Biochemist: How does a small helical binder hold a surface where greasy methionine and leucine side chains lie among serines, charges and exposed loop backbone? It has to cover the grease without stranding polar groups away from water.

Structural biologist: That is the problem posed by this carrier domain-containing protein from Actinomycetes. All structures and binding effects here are computed estimates that only experiments could confirm.

Biochemist: The target sequence is: MGTSTENASVEQQLLSFLEERTKTPWTPDRDLFADGGLSSLFAMELVVHLESTYDIMVAGPDLQLTNFRTVNAMVAMVDRLRQAAGE

The starting minibinder, 79 residues long, is: SPSKAEILKRDGRRIPRRKEILKILHALWAEDNIERALKKGASKEELEKLEKEIEEDKERNKEYMKKEMEKYKKKVAEA

Structure prediction before any mutation:
Amino acid sequence: MGTSTENASVEQQLLSFLEERTKTPWTPDRDLFADGGLSSLFAMELVVHLESTYDIMVAGPDLQLTNFRTVNAMVAMVDRLRQAAGE
Amino acid sequence: SPSKAEILKRDGRRIPRRKEILKILHALWAEDNIERALKKGASKEELEKLEKEIEEDKERNKEYMKKEMEKYKKKVAEA
Repeated sequence: MGTSTENASVEQQLLSFLEERTKTPWTPDRDLFADGGLSSLFAMELVVHLESTYDIMVAGPDLQLTNFRTVNAMVAMVDRLRQAAGE
Repeated sequence: SPSKAEILKRDGRRIPRRKEILKILHALWAEDNIERALKKGASKEELEKLEKEIEEDKERNKEYMKKEMEKYKKKVAEA
């Protein structure tokens, strides 16, 4: 889903999404929920965003903060779930 | 394109799923915030403020789900 001239990796897409929604820059290893982190509603919106954008389903066992704590964790989860969906 | 019946069936299944996800994420988020506050040696006043923020987060989630259910009911009524 990237453009022809951009690094549109899942990592870059998520970093851009987070910056747009939170008005702050993020790094791939920065904890989303530490030090005044994001709300539970935002976390649910993030799940919905991941499911729709990457055509995956986040099942109950995957609803753990460790899977959403950083962009790196989310990228790993997305890659794993895409492989499981046959993508 | 999907029929009205297919859309209503899909949307009806999404509401309970989103409610369950939000319940789980709220609990995990609240526990994480409490643990972090205790690690930092939060005062009684800071913990009371956090408790209020956690309750406000829960109420915000309830209002979100109420709006989602109302949207679904309107679609059913229009079909």

Every change is in the binder, and each mutant is compared with the current lead, initially this design. What does I21->K do, in helix 1?

Structural biologist: It ranks about the same and is not kept. Lysine retains isoleucine's packing on target M44 and L63, and gains a salt bridge to target E51 and a hydrogen bond to the V58 backbone. Binder R17 loses those very interactions, so this looks like a handover with no net gain.

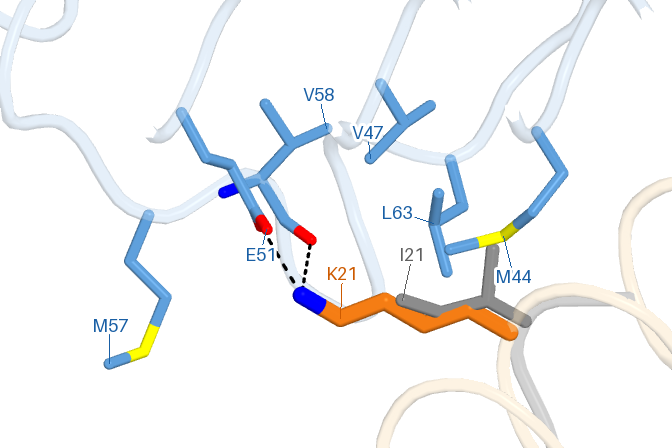
I21->K near target M44, E51, V58 and L63, with the old side chain gray, the new one orange and target residues blue. Only one of the repeated predictions is pictured each time, with dashes for its possible hydrogen bonds; the description keeps to bonds found in a majority of the models.

Biochemist: What about H26->E, in the same helix?

Structural biologist: The modelled interaction gets stronger, and this mutant becomes the current lead. Histidine and glutamate both only graze target S40, so the contacts don't explain the gain.

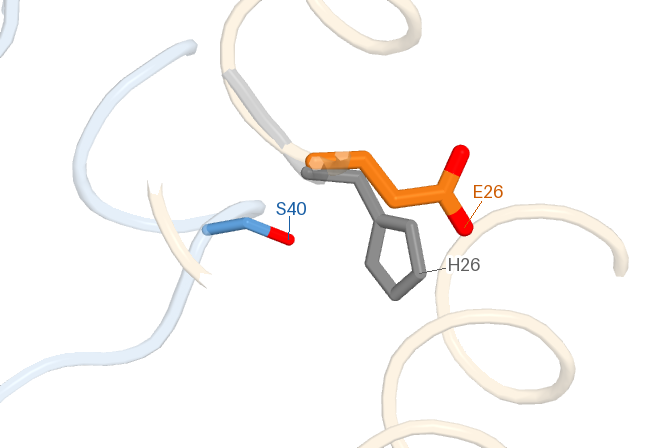
H26->E beside target S40.

Biochemist: And I21->V?

Structural biologist: Predicted binding hardly moves, so the lead stands. Valine reaches target M44, V47 and L63, just as isoleucine does in the lead, which suggests the extra carbon is dispensable.

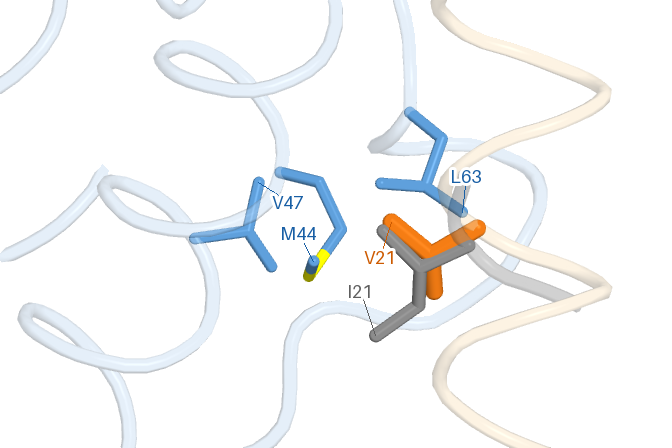
I21->V with target M44, V47 and L63.

Biochemist: How does N61->L fare, in helix 2?

Structural biologist: It is predicted to bind far worse. Asparagine hydrogen-bonds to target S40, whereas leucine can only rest against S40 and L41, probably leaving the serine short of a partner. Contacts shift elsewhere too: binder R17 lets go of target E51 and V58, while binder R13 and R14 pick up new ones.

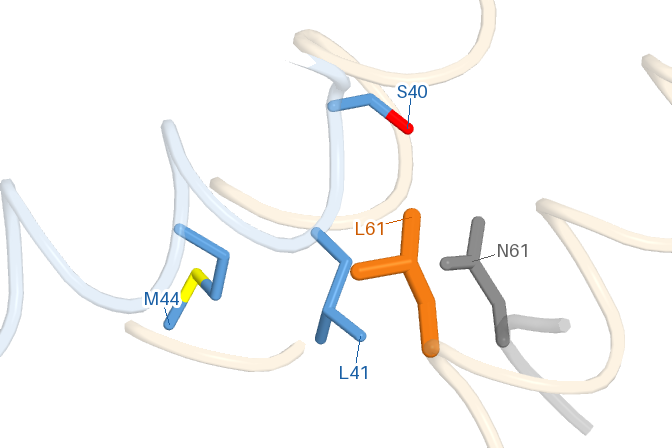
N61->L with target S40, L41 and M44.

Biochemist: What happens with D32->R + D57->E + Y64->E, across both helices?

Structural biologist: That ranks far worse, with no reliable placement of the binder. In the lead, D32 forms a salt bridge with target R69, D57 hydrogen-bonds to target S40, and Y64 covers target L41 and M44. Reversing a charge, lengthening a hydrogen-bonding side chain and putting an acid on grease could each hurt.

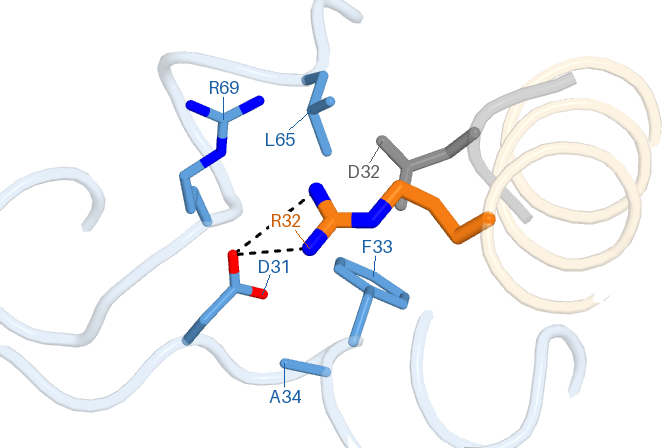
D32->R with target F33, A34, L65 and R69.

Biochemist: And R18->K + L22->I + D57->N?

Structural biologist: Expect a much weaker binder. In helix 1, K18 still lies against target M44 and V48, and I22 keeps target L41 and M44 while adding S40. N57 keeps the hydrogen bond to target S40 but loses the one to its backbone. That may matter, since a carboxylate is a better acceptor than an amide, but the changes can't be separated.

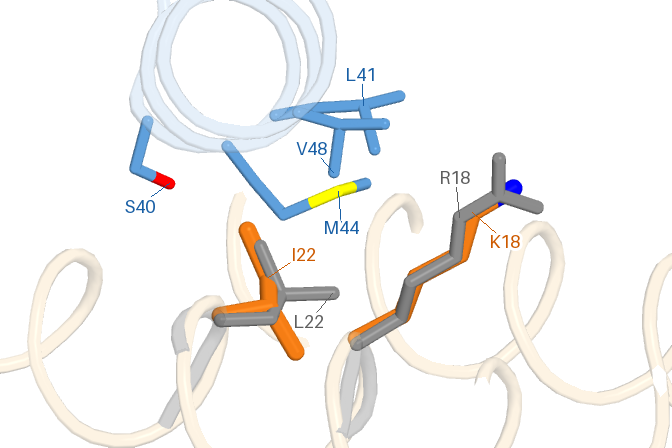
R18->K + L22->I with target S40, L41, M44 and V48.

Biochemist: What of L28->F + W29->S + D57->H?

Structural biologist: It ranks far worse, and no trustworthy complex emerges. The lead's L28 touches target L65, and its neighbour W29 lies on target S39 and S40 while hydrogen-bonding to the L38 backbone. Serine is too small to replace that ring, but the bulkier F28 or the loss of D57's carboxylate could also be responsible.

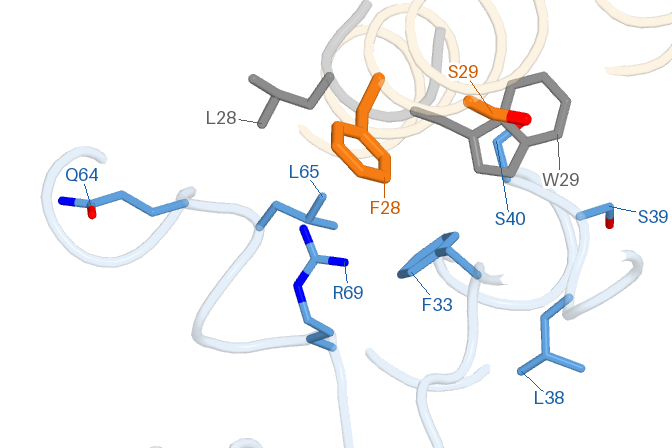
L28->F + W29->S with target L38, S39, S40 and L65.

Biochemist: How about W29->S + N61->L + Y64->V?

Structural biologist: This one is predicted to bind far worse, with its position on the target uncertain. It gives up the tryptophan on the target's loop, the amide bonded to target S40 and the ring over target L41 and M44. N61->L is damaging alone, so we learn little about the other two.

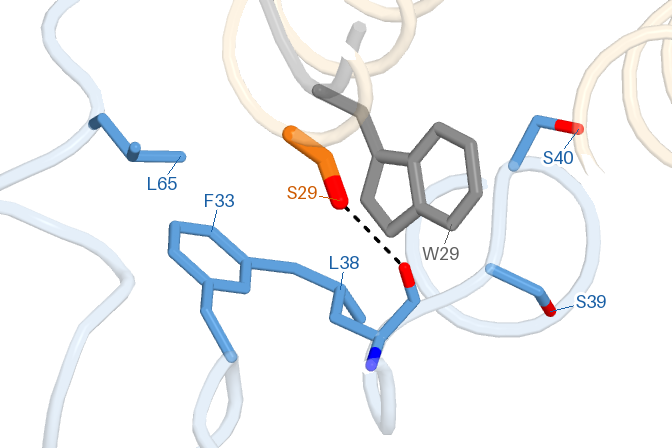
W29->S with target F33, L38, S39 and S40.

Biochemist: And D57->F by itself?

Structural biologist: The modelled interaction gets far weaker, and the binder finds no dependable fit. Aspartate hydrogen-bonds to both the side chain and backbone of target S40, while phenylalanine can do neither and needs more room. I infer that this small polar anchor is important.

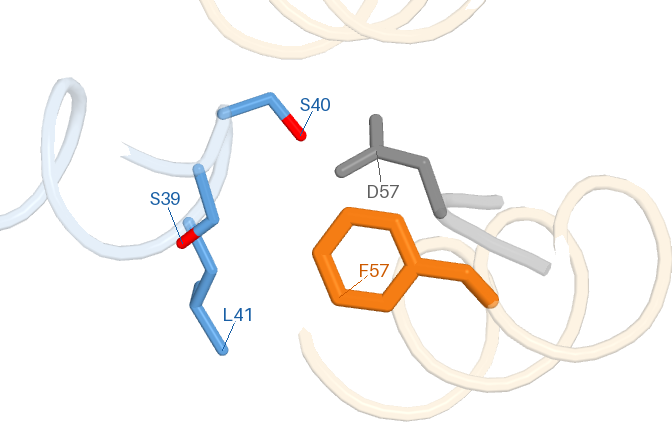
D57->F with target S39, S40 and L41.

Biochemist: What does L22->F + E26->V + L28->E do to helix 1?

Structural biologist: The mutant ranks far worse. F22 trades target L41 for V47 while staying on M44, V26 settles against target S40, and E28 adds a hydrogen bond to the backbone of target L65. Meanwhile binder R18 and I21 lose target M44, and binder R17 loses its salt bridge. The new contacts apparently can't make up for the disturbed ones.

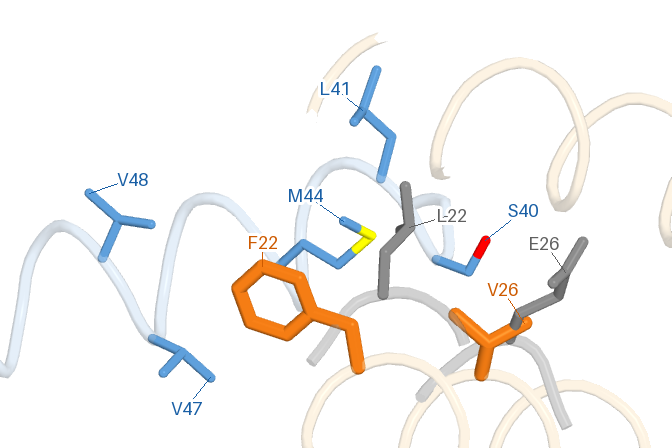
L22->F + E26->V with target S40, L41, M44 and V47.

Biochemist: And I21->L + L22->F + L25->V, along that helix?

Structural biologist: It is expected to be a much weaker binder. Positions 21 and 25 both come off target M44, position 22 comes off target L41, and binder K40 loses its salt bridge to target D35. All three side chains stay hydrophobic, so shape seems to count as well as greasiness.

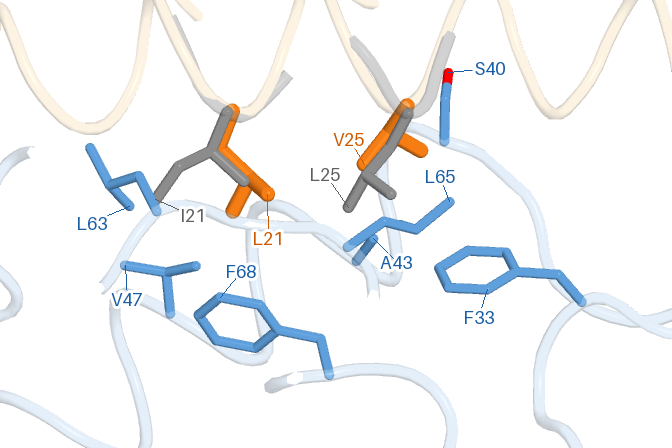
I21->L + L25->V with target A43, V47 and L63, the old binder laid onto the new pose.

Biochemist: What about I24->V, also in helix 1?

Structural biologist: The ranking is essentially unchanged, and I24 stays. Either residue touches target L63, while binder L28 shifts from target L65 to Q64. A smaller branched side chain seems sufficient here.

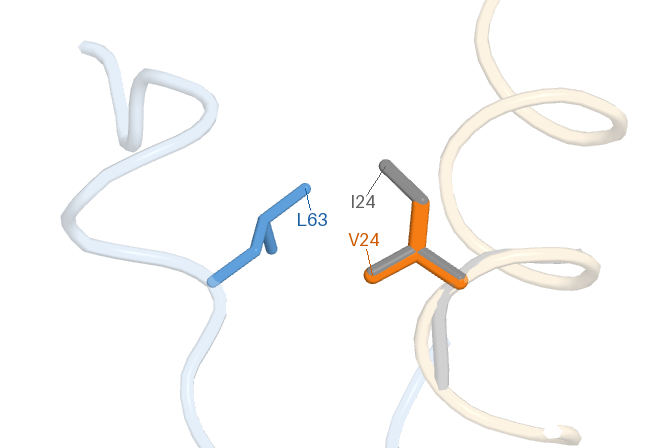
I24->V beside target L63.

Biochemist: And R36->A, further along helix 1?

Structural biologist: It is predicted to bind about as well and is not adopted. Arginine leans on target A34 but sits near the like charge of target R69, and alanine makes no lasting contact. The lost packing and relieved repulsion may cancel, or both may be minor.

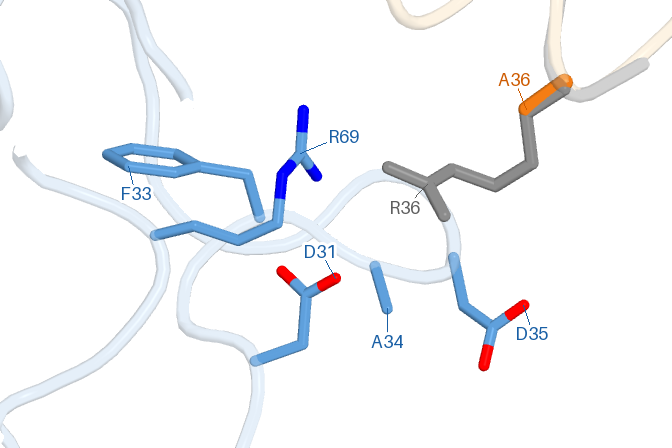
R36->A with target A34, D35 and R69.

Biochemist: How does W29->Y compare?

Structural biologist: The modelled interaction gets weaker. Tyrosine keeps the contact with target S39 but loses S40 and the hydrogen bond to the L38 backbone. Tryptophan's broader ring and its NH donor probably fit this loop in a way that a phenol can't.

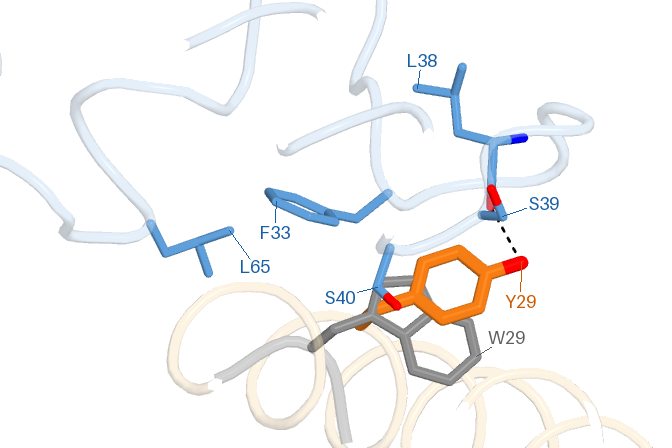
W29->Y with target F33, L38, S39 and S40.

Biochemist: And R36->Y?

Structural biologist: That ranks level with the lead, which stays. Tyrosine rests on target D35 instead of A34 and removes the positive charge near target R69. Together with the alanine result, this suggests a tolerant position.

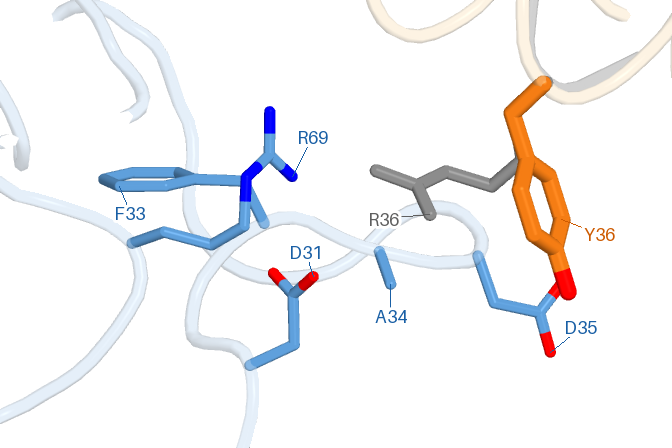
R36->Y with target A34, D35 and R69.

Biochemist: What comes of R18->M + I24->V + L28->V?

Structural biologist: It is predicted to bind worse. M18 keeps target M44 but loses V48, while the valines still touch target L63 and L65. Since I24->V is neutral alone, suspicion falls on the other two or on the combination.

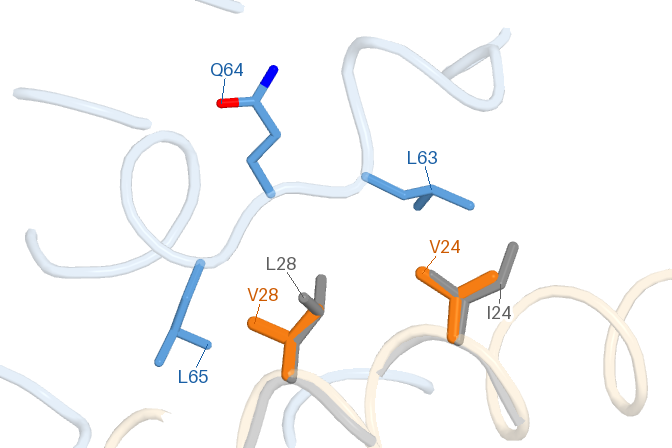
I24->V + L28->V with target L63, Q64 and L65.

Biochemist: And D11->E + E53->Y + R60->Q, the first in helix 1 and the others in helix 2?

Structural biologist: This is expected to be a stronger binder, and all three changes pass into the current lead. Position 11 has no steady contact either way. Y53 brushes target G36 and G37, where glutamate had no stable contact, and Q60 packs against target L41, whereas arginine only skims S39 and L41. A neutral side chain may suit that leucine better, but no change can be credited individually.

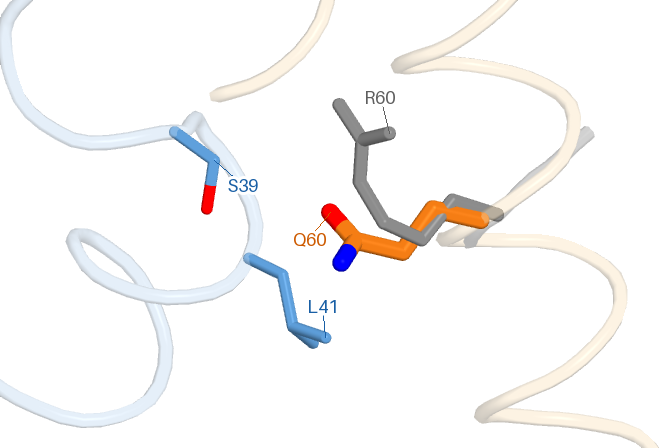
R60->Q with target S39 and L41.

Biochemist: What about R18->I + L22->H + I24->W?

Structural biologist: It ranks far worse, with no credible bound arrangement. In the lead, R18 lies on target M44 and V48, L22 on target L41 and M44, and I24 on target L63. Shortened reach, a polar ring on grease and added bulk are all plausible causes.

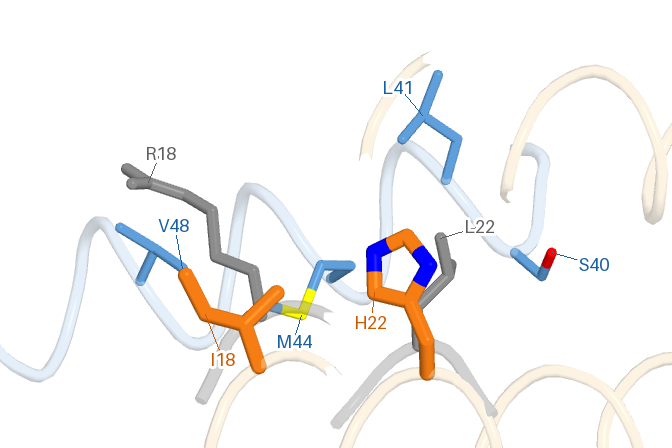
R18->I + L22->H with target L41, M44 and V48.

Biochemist: And I21->A?

Structural biologist: The modelled interaction gets much weaker. Alanine still touches target M44 and L63 but loses V47. Binder R17 also loses its hydrogen bond to target V58, and binder Y64 slips off target M44. Lysine is tolerated without packing on V47, as is the smaller valine, so the likely requirement is enough hydrocarbon to fill this space.

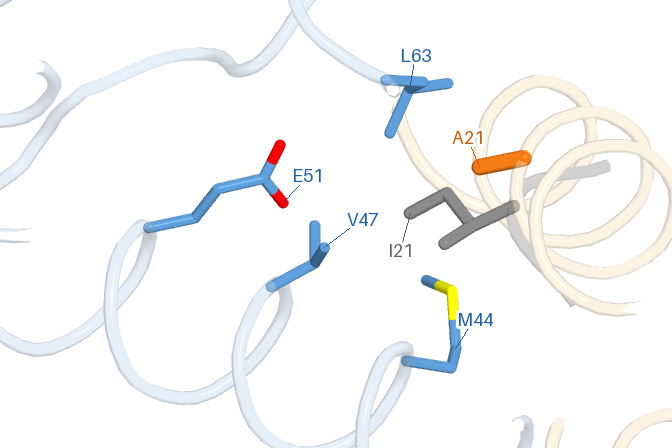
I21->A with target M44, V47, E51 and L63.

Biochemist: Which design is best overall?

Structural biologist: The one carrying D11->E + H26->E + E53->Y + R60->Q. It ranks far better than the start and has a confidently predicted interface. Its sequence is: SPSKAEILKREGRRIPRRKEILKILEALWAEDNIERALKKGASKEELEKLEKYIEEDKEQNKEYMKKEMEKYKKKVAEA

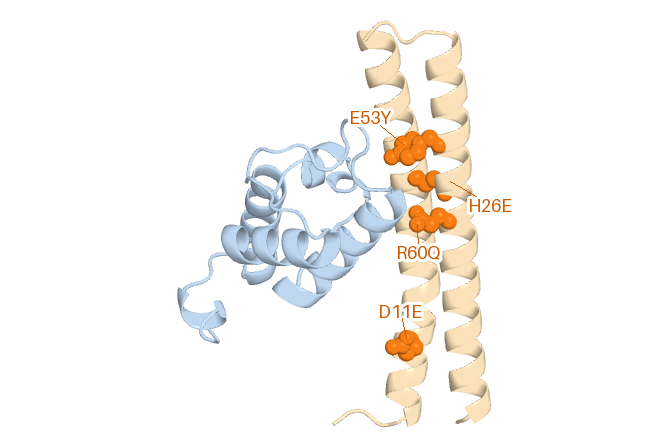
The final complex, with the target pale blue, the binder pale orange and side chains that differ from the start as orange spheres.

Biochemist: So what does this target want from a binder?

Structural biologist: The predictions favor a close-fitting hydrophobic face over target L41, M44, V47 and L63, supplied by binder I21, L22, I24, L25 and Y64, with the stem of R18 alongside. Position 21 needs more than a methyl group, though valine suffices there and at 24. Around target L38 to S40, they favor tryptophan at binder position 29 and small hydrogen-bonding residues, aspartate at 57 and asparagine at 61.

Binder R17, D32 and K40 pair with target E51, R69 and D35, although none is changed alone. The gains come at the margins, with E26 and the combination of E11, Y53 and Q60, while binder position 36 is permissive. The predictions argue against hydrophobic replacements for the partners of target S40, tyrosine in place of W29, and reshaping several side chains over target M44 at once.